# Design review: an antibody Fv against recombination endonuclease VII

Target, an archaeal recombination endonuclease VII: MVTRRKYNKEASQKYYQEHKEERKDYSRKWRKEYNKKYPEKQKQSSKNYRKNNKEKIRDHLLKRRFGITLEEYNQILENQNYCCKICERHESKFKISLAVDHDHETGKIRGLLCSKCNTTLGWYEIYKNRFDKHIKRE

Starting Fv, with VH and VL each numbered sequentially: VH: DVQLQESGPSLVKPSQTLSLTCSVTGDSVNAVRQSWIRKFPGNRLEYMGYVLNVGIIRYNPSLKSRISITRDTSKNQYYLDLNSVTTEDTATYYCANNQDDYWGQGTLVTVSA VL: DIVLTQSPATLSVTPGNSVSLSCRASQSISDYLHWYQQKSHESPRLLIKYASESMSGIPSRFSGSGSGTDFTLSINSVETEDFGMYFCQQNKKSVRTFGGGTKLEIK

This is the structural model for those sequences.
């Protein structure tokens, strides 16, 4: 039950501490010269890091809120031809990703919607009877 | 609450197809993900595959040539077919909703000549 | 493929004592690790999701910790009803995998 990591960590930490300053100094000098020579690669590396972190955060939210992965979200999107399920406009027409629409009582996913359709559907679900009465008046 | 119940034969001969049904009832009948999991003798669990309510299906790569998961949404039933079984497929088979921790009782299927 | 290694395989304990169960992943799975309990003649029951989040109705003596590759399920003051199998499950990949399990039994 005692973890092997605790005991292995002590040996590794001693080695790490004994060589730490040499590695730090060499790494700082190399990184400084590399960044000076290749500013566009530094910029690209920072962009890659932010993209990967955003995808991890999004995957985590999708799993927790909707029980699907980012990969599954992307498959649903592909199955909808990259369009909002209601208005059928392509995702490129919108500034933000299509929202996951689900049945609040069952958790079933109904599809991916643009912000406008998602909001409009929410209003319709709340006021359906009132809208129906209004339309049927003479 | 949700109830899941597995049904099907308890004995299947080698080389045949194992066919099981999962019936889902209750207030939250249709979860996002319906899964099949089996437990071998010796207590090893294997995630066999799943279907999302929107129709996306994925299989464990070790089974993909033999497994088929289908559903009938009008009956709230999910089906497992495992082709060309051997004695190594002897296990307790569960259907589950892995989001809400709802599992069926499990059904023991023995593959024997 | 992500392999989960649980240790020990069997853990004998006298009720009232505390125990820790280990699950190690072959690669980093962040916090995508769930713990299940399966008592004799019952279906598995989810205890802890995302490494440390207790499910509703789980006794407070159960707690989870860890991130990356090393995860622990702790049971403070084991009770007789706690004996059975414990499995970890990774949820980083769509087709999930389970650890080999730890059997918790009376000493």
């Amino acid at each position: 039950m005692v973890t092997r990591r605790k005991y292995n960590k002590e040996a590794s930490q001693k080695y790490y501490q004994e060589h730490k300053e040499e590695r730090k100094d060499y790494s700082r000098k190399w990184r400084k010269e590399y960044n000076k020579k290749y500013p566009e690669k530094q910029k690209q590396s920072s962009k890659n890091y932010r993209k990967n972190n955003k995808e991890k955060i999004r995957d985590h939210l999708l799993k927790r809120r909707f029980g699907i992965t980012l990969e599954e979200y992307n498959q649903i999107l592909e199955n909808q031809n990259y369009c909002c399920k209601i208005c059928e406009r392509h995702e490129s027409k919108f500034k933000i990703s299509l929202a996951v629409d689900h049945d609040h009582e069952t958790g079933k996913i109904r599809g991916l919607l643009c912000s406008k359709c998602n909001t409009t559907l929410g209003w319709y679900e709340i006021y359906k009877n009132r809208f129906d009465k209004h339309i049927k008046r003479e | 609450d949700v109830q899941l119940q597995e049904s099907g034969p308890s004995l299947v001969k080698p080389s045949q197809t194992l066919s099981l049904t999962c019936s889902v009832t209750g207030d939250s009948v249709n979860a996002v993900r319906q899964s099949w999991i089996r437990k071998f003798p010796g207590n090893r669990l294997e995630y066999m595959g799943y279907v999302l309510n929107v129709g996306i299906i994925r299989y464990n790569p070790s089974l993909k040539s033999r497994i088929s998961i289908t559903r009938d949404t009008s009956k709230n039933q999910y089906y497992l077919d495992l082709n060309s079984v051997t004695t190594e497929d002897t296990a307790t088979y569960y259907c589950a909703n892995n989001q809400d921790d709802y599992w069926g009782q499990g059904t023991l299927v023995t593959v024997s000549a | 493929d992500i392999v989960l290694t649980q240790s020990p395989a069997t853990l004998s304990v006298t009720p009232g004592n505390s125990v820790s169960l280990s699950c190690r992943a072959s690669q980093s799975i962040s916090d995508y690790l769930h713990w299940y309990q399966q008592k004799s003649h019952e279906s598995p029951r989810l205890l802890i999701k995302y490494a440390s989040e207790s499910m509703s109705g789980i006794p407070s003596r159960f707690s989870g910790s860890g991130s990356g590759t090393d995860f622990t399920l702790s049971i403070n003051s084991v009770e007789t009803e706690d004996f059975g199998m414990y499995f970890c499950q990774q949820n980083k990949k769509s087709v999930r995998t389970f650890g080999g399990g730890t059997k918790l039994e009376i000493k």

All structures and binding outcomes here were predicted by modeling, not measured.

1. With VH V32M, the binder was predicted to hold the target about as firmly as before. Valine had rested against target I109, while the longer methionine also reached G67, I68, G107 and K108. Elsewhere, VL Y50 gained a hydrogen bond to the target K63 backbone, but VH Q99 stopped packing against target G67 and VL D31 lost its bond to target H60. These changes may have canceled out, and the starting Fv remained the parent sequence.

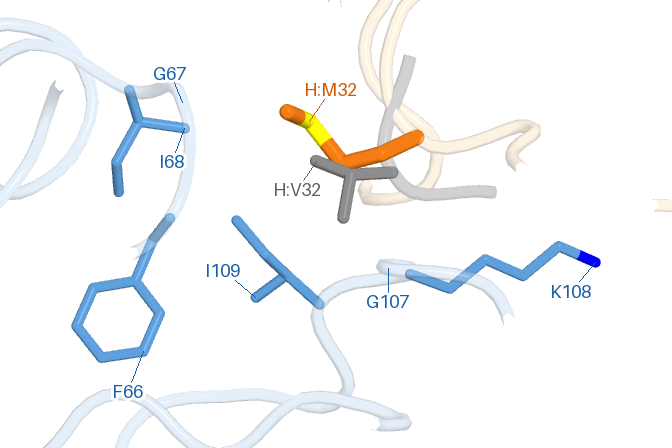
VH V32M near target G67, I68 and I109, with the old side chain gray, the new one orange and target residues blue. Only one of the repeated predictions is pictured each time, with dashes for its possible hydrogen bonds; some don't hold up in repeat predictions, and the text doesn't count them.

2. VH A31H + VL Y32H made predicted binding far worse and was dropped. VH A31 had only grazed target T106, whereas VL Y32 had hydrogen-bonded to target D59 and lain against H60 and K63. The variant could not be placed reliably on the target, and neither histidine could be singled out.

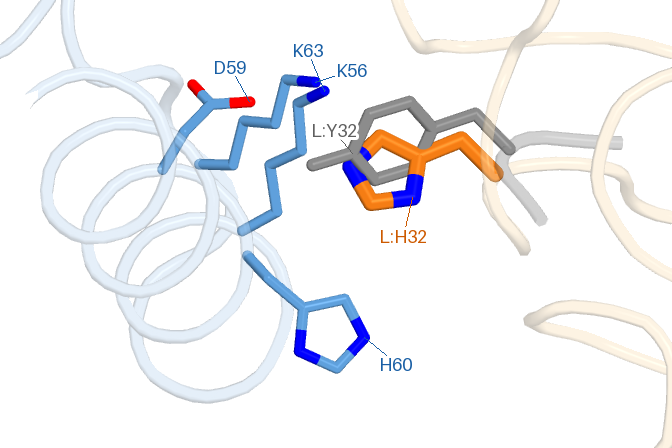
VL Y32H beside target D59, H60 and K63.

3. The VH V32Y variant's affinity was estimated to be far below that of the parent sequence. Valine had contacted target I109, but tyrosine yielded no dependable complex. Since flexible methionine was tolerated, the site probably lacked room for a rigid ring. Valine stayed.

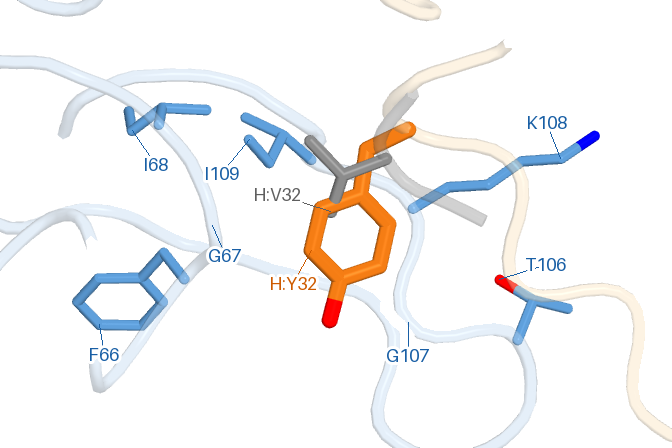
VH V32Y among target G67, I68, G107 and I109.

4. In this model, VH V54I + VH R58N appeared to improve binding, and the variant became the parent sequence. VH I54 kept contact with target I76 but left I109. VH N58 exchanged arginine's salt bridge to target E71 for a hydrogen bond to Q75. VL S94 gained hydrogen bonds to target T69 and E71 and packing against E72, while VL D31 lost its bond to target H60. Removing the long arginine may have let the serine engage, though neither mutation was tested alone.

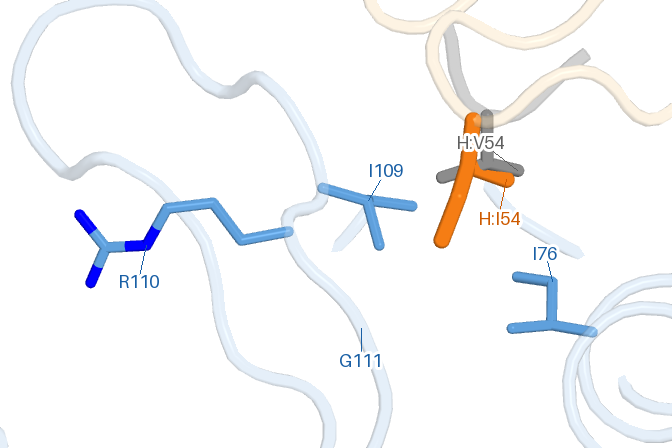
VH V54I beside target I76 and I109.

5. VL E53D + VL S94I disfavored modeled binding and was discarded. The shorter aspartate lost glutamate's salt bridge to target R64. Isoleucine, lacking a hydroxyl, replaced serine's hydrogen bonds to target T69, E71 and E72 with packing and a backbone bond at E71. New contacts elsewhere, including VH I56 against target N79, apparently did not offset these polar losses.

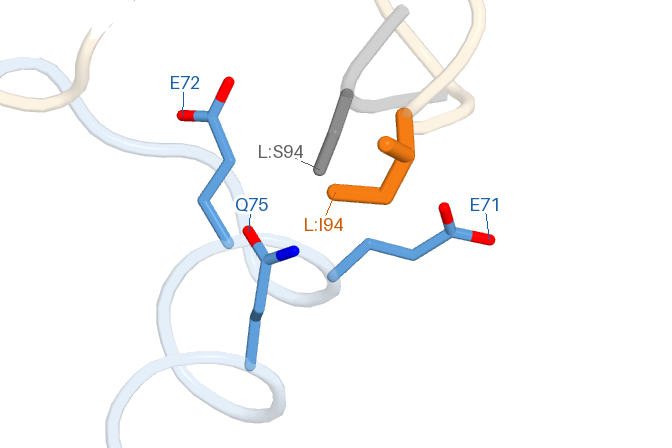
VL S94I near target E71, E72 and Q75, with the old binder overlaid on the new pose.

6. When VL D31E was examined, predicted binding was essentially unaffected. Aspartate had formed a salt bridge with target R64, and the longer glutamate hydrogen-bonded to H60 instead. This looked like an even trade, and the parent sequence stood.

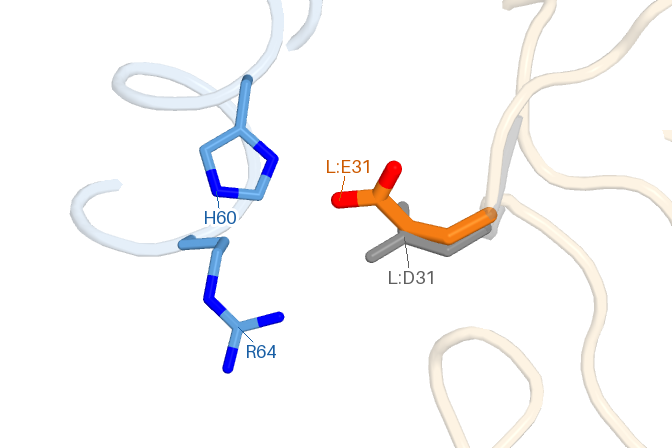
VL D31E with target H60 and R64.

7. With VL K92S, the binder was expected to hold the target about as firmly, and the mutation was not adopted. The backbone hydrogen bond to target K63 faded to a glancing contact. VH Q99 gained a bond to the target G67 backbone as VL S94 lost one to target E72. The lysine side chain seemed dispensable.

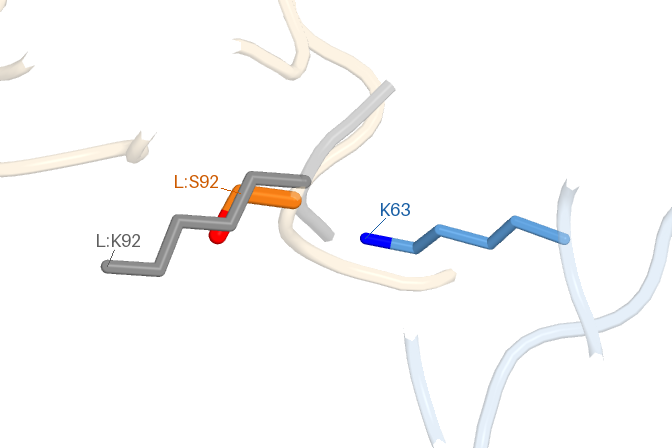
VL K92S beside target K63.

8. VH V32I + VH I56L made computed binding worse and was set aside. VH I32 met target I109 as valine had, while VH L56 shifted its packing from target Q75 and I76 to E72 and Q75. Losing the hydrophobic partner I76 was a plausible cause, though the mutations were not separated.

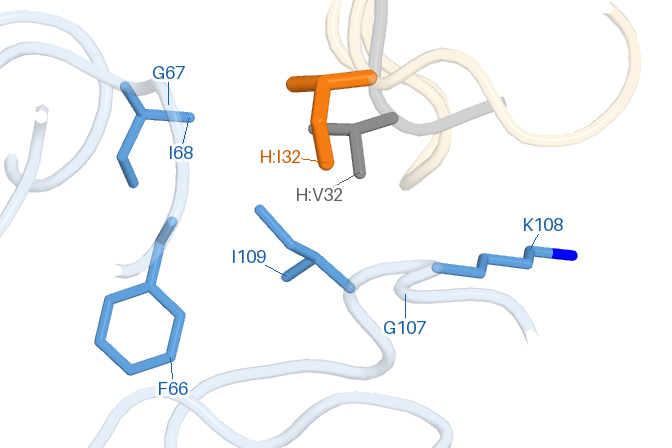
VH V32I among target G67, I68 and I109.

9. The VH I56Y + VL D31Y variant's estimated affinity fell far below that of the parent sequence, which was retained. VH I56 had lain against target Q75 and I76, and VL D31 had paired with target R64. No trustworthy complex emerged, so added bulk and lost charge remained only possible explanations.

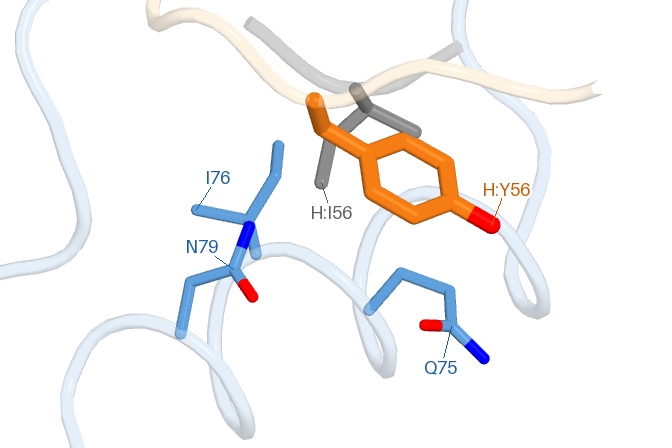
VH I56Y near target Q75, I76 and N79.

10. In the model, VL N91F appeared to leave the binder better at binding, and it joined the parent sequence. Phenylalanine preserved the backbone hydrogen bond to target K63 and added packing against that residue. Lysine has a long hydrocarbon stem, which probably suited a nonpolar ring better than asparagine's amide.

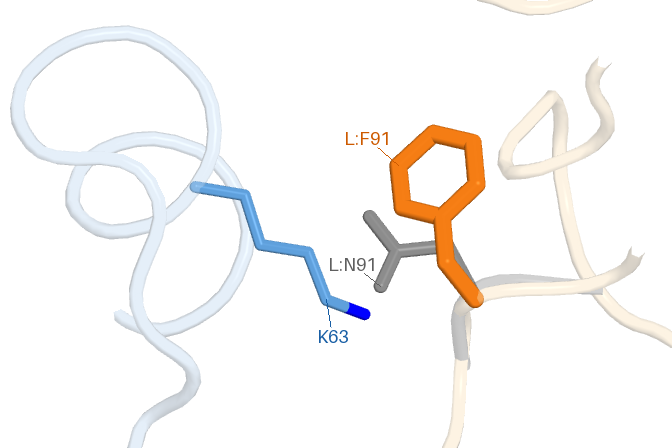
VL N91F beside target K63.

11. VH L52V, within CDR-H2, strongly disfavored predicted binding, so leucine stayed. Leucine had pressed against target E72, but valine only brushed I68, E72 and I109, and VL S94 also lost its packing against target E72. The shorter side chain likely left a gap in the interface.

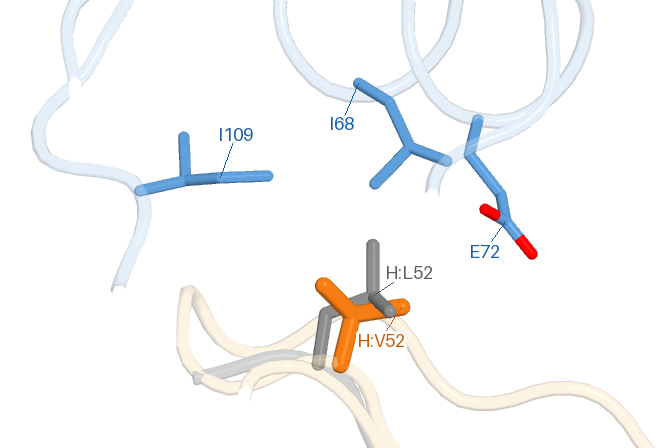
VH L52V among target I68, E72 and I109.

12. Here VL D31E + VL K92S was examined. Predicted binding was enhanced, and both mutations entered the parent sequence. VL E31 retained the salt bridge to target R64, and VL S92 the backbone bond to target K63, so the contacts did not explain the gain. Each had been neutral alone before VL N91F was adopted, suggesting that they depended on each other or on that phenylalanine.

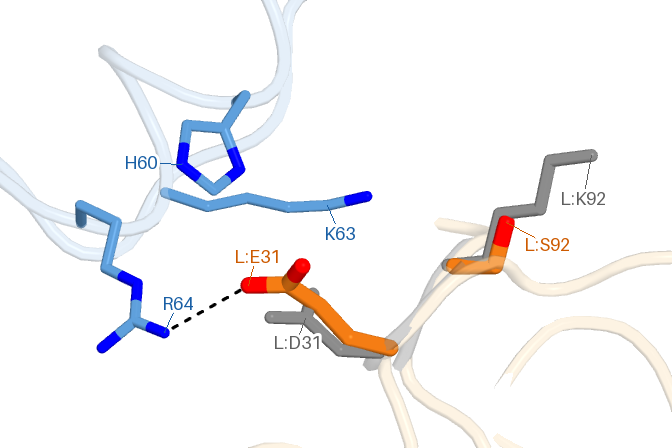
VL D31E + VL K92S with target H60, K63 and R64.

13. With VL Y32F + VL M55V, the modeled binder held the target about as firmly, and the parent sequence was unchanged. Phenylalanine lost tyrosine's hydrogen bond to target H60 but still lay against H60 and K63, suggesting that the ring mattered more than the hydroxyl. VL position 55 had no lasting contact either way. VL E31 gained a hydrogen bond to target H60, as did VL Y50 and S92 to target K63, while VL F91 lost its packing there.

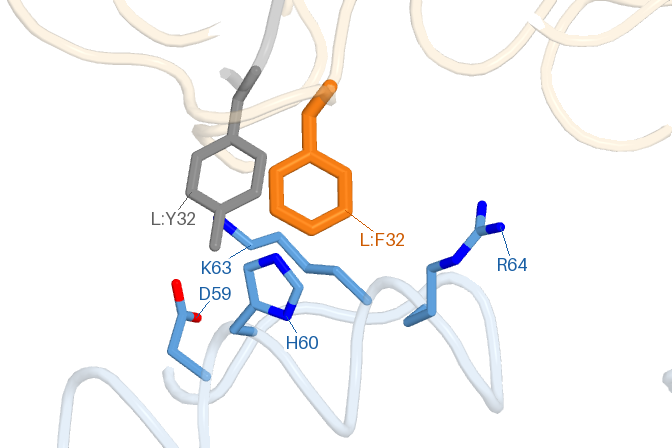
VL Y32F near target D59, H60 and K63.

14. VL Y32D + VL Y50I made predicted binding worse and was not kept. Aspartate formed a salt bridge with target K63, but gave up H60 and sat close to the likewise negative D59. VL I50 contacted target R64 as tyrosine had. Charge repulsion and the loss of either ring could have contributed.

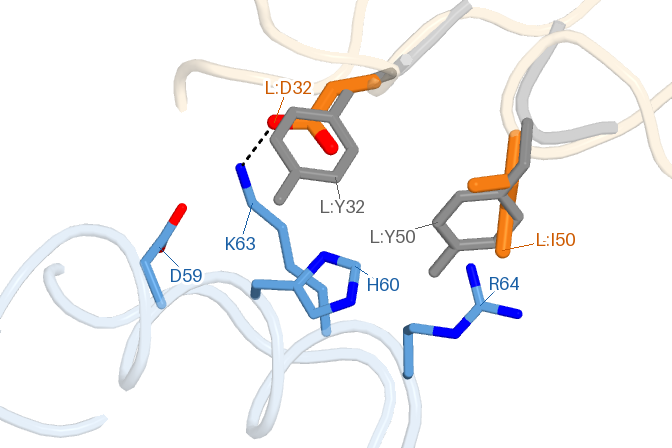
VL Y32D + VL Y50I with target D59, H60, K63 and R64.

15. The VH Y50R variant's affinity was estimated to be lower than that of the parent sequence, so tyrosine remained. Tyrosine had both hydrogen-bonded to and packed against target E72. Arginine made a salt bridge there, but VH R33 lost its own while gaining packing against target G67. The arginines seemingly competed for the same carboxylate.

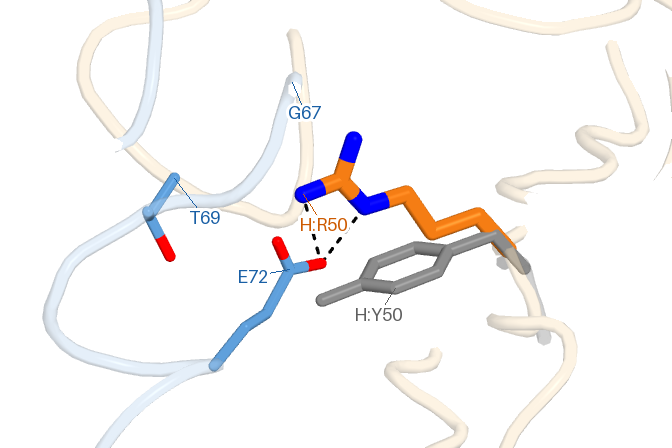
VH Y50R near target G67, T69 and E72.

16. As modeled, VH Q99Y + VL S30N appeared to weaken binding and was rejected. Tyrosine stayed against target G67 but lost glutamine's hydrogen bond to its backbone. VL N30 lost serine's faint touch on target K56, and VL F91 no longer packed against target K63. The missing bond and packing seemed the likelier costs, though neither mutation was isolated.

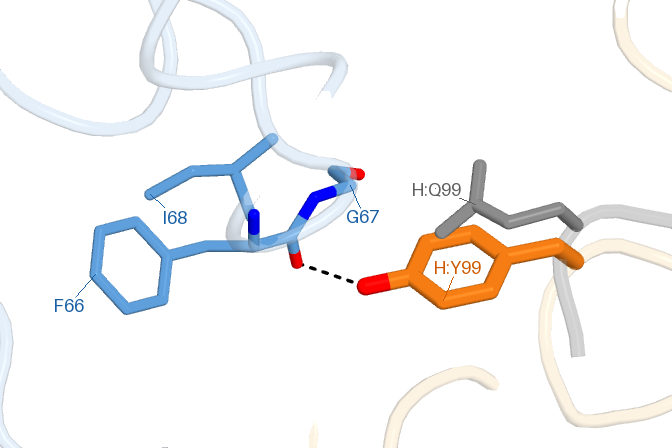
VH Q99Y beside target F66, G67 and I68.

17. VH Y50G + VH N53Y strongly disfavored computed binding and was dropped. Glycine removed tyrosine's bond and packing at target E72. VH Y53 kept contact with target K108 but lost asparagine's packing against I109 and its bond to that backbone. Contacts from VH V32, VL F91 and VL S94 also lapsed, suggesting a wider disturbance that a new bond from VH N58 to target E72 could not repair.

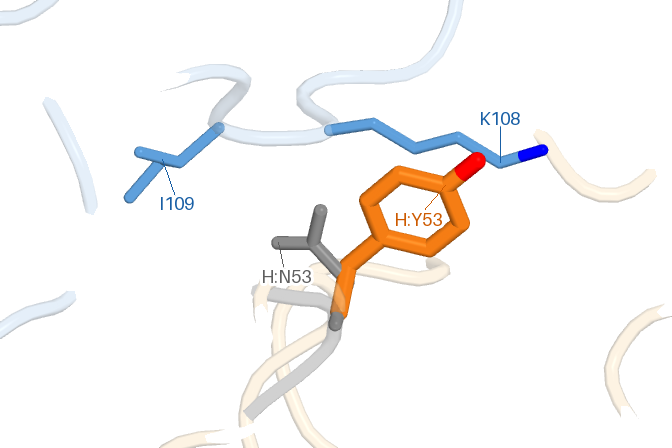
VH N53Y beside target K108 and I109.

The best design was variant 12, carrying VH V54I + VH R58N + VL D31E + VL N91F + VL K92S. It was predicted to bind far better than the starting Fv, with moderate confidence in the modeled interface.

Final sequence: VH: DVQLQESGPSLVKPSQTLSLTCSVTGDSVNAVRQSWIRKFPGNRLEYMGYVLNIGIINYNPSLKSRISITRDTSKNQYYLDLNSVTTEDTATYYCANNQDDYWGQGTLVTVSA VL: DIVLTQSPATLSVTPGNSVSLSCRASQSISEYLHWYQQKSHESPRLLIKYASESMSGIPSRFSGSGSGTDFTLSINSVETEDFGMYFCQQFSKSVRTFGGGTKLEIK

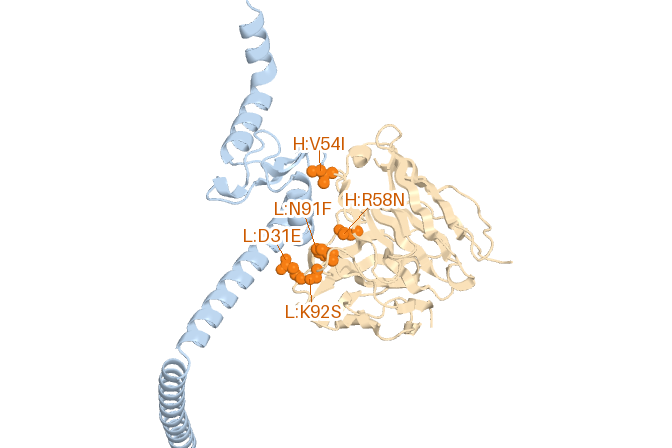
The final complex, with the target pale blue, the binder pale orange and side chains that differ from the start as orange spheres.

The predictions favored surrounding target E72 with a positive charge at VH R33, a hydrogen-bonding ring at VH Y50 and leucine's reach at VH L52, while the small hydroxyl of VL S94 bonded to target T69 and E71. Aliphatic VH V32, I54 and I56 covered target I76 and I109. The amides of VH N53 and Q99 bonded to the target backbone at I109 and G67, and that of VH N58 to target Q75. Around target H60, K63 and R64, the models favored aromatic rings at VL 32, 50 and 91, glutamates at VL 31 and 53, and serine at VL 92 alongside VL E31.

Single mutations argued against tyrosine at VH 32, a shorter side chain at VH 52 and arginine at VH 50. Less directly, paired mutations suggested avoiding an acid near target D59, a nonpolar residue at VL 94, and changes that sacrificed packing against target I76 or hydrogen bonds to the target backbone.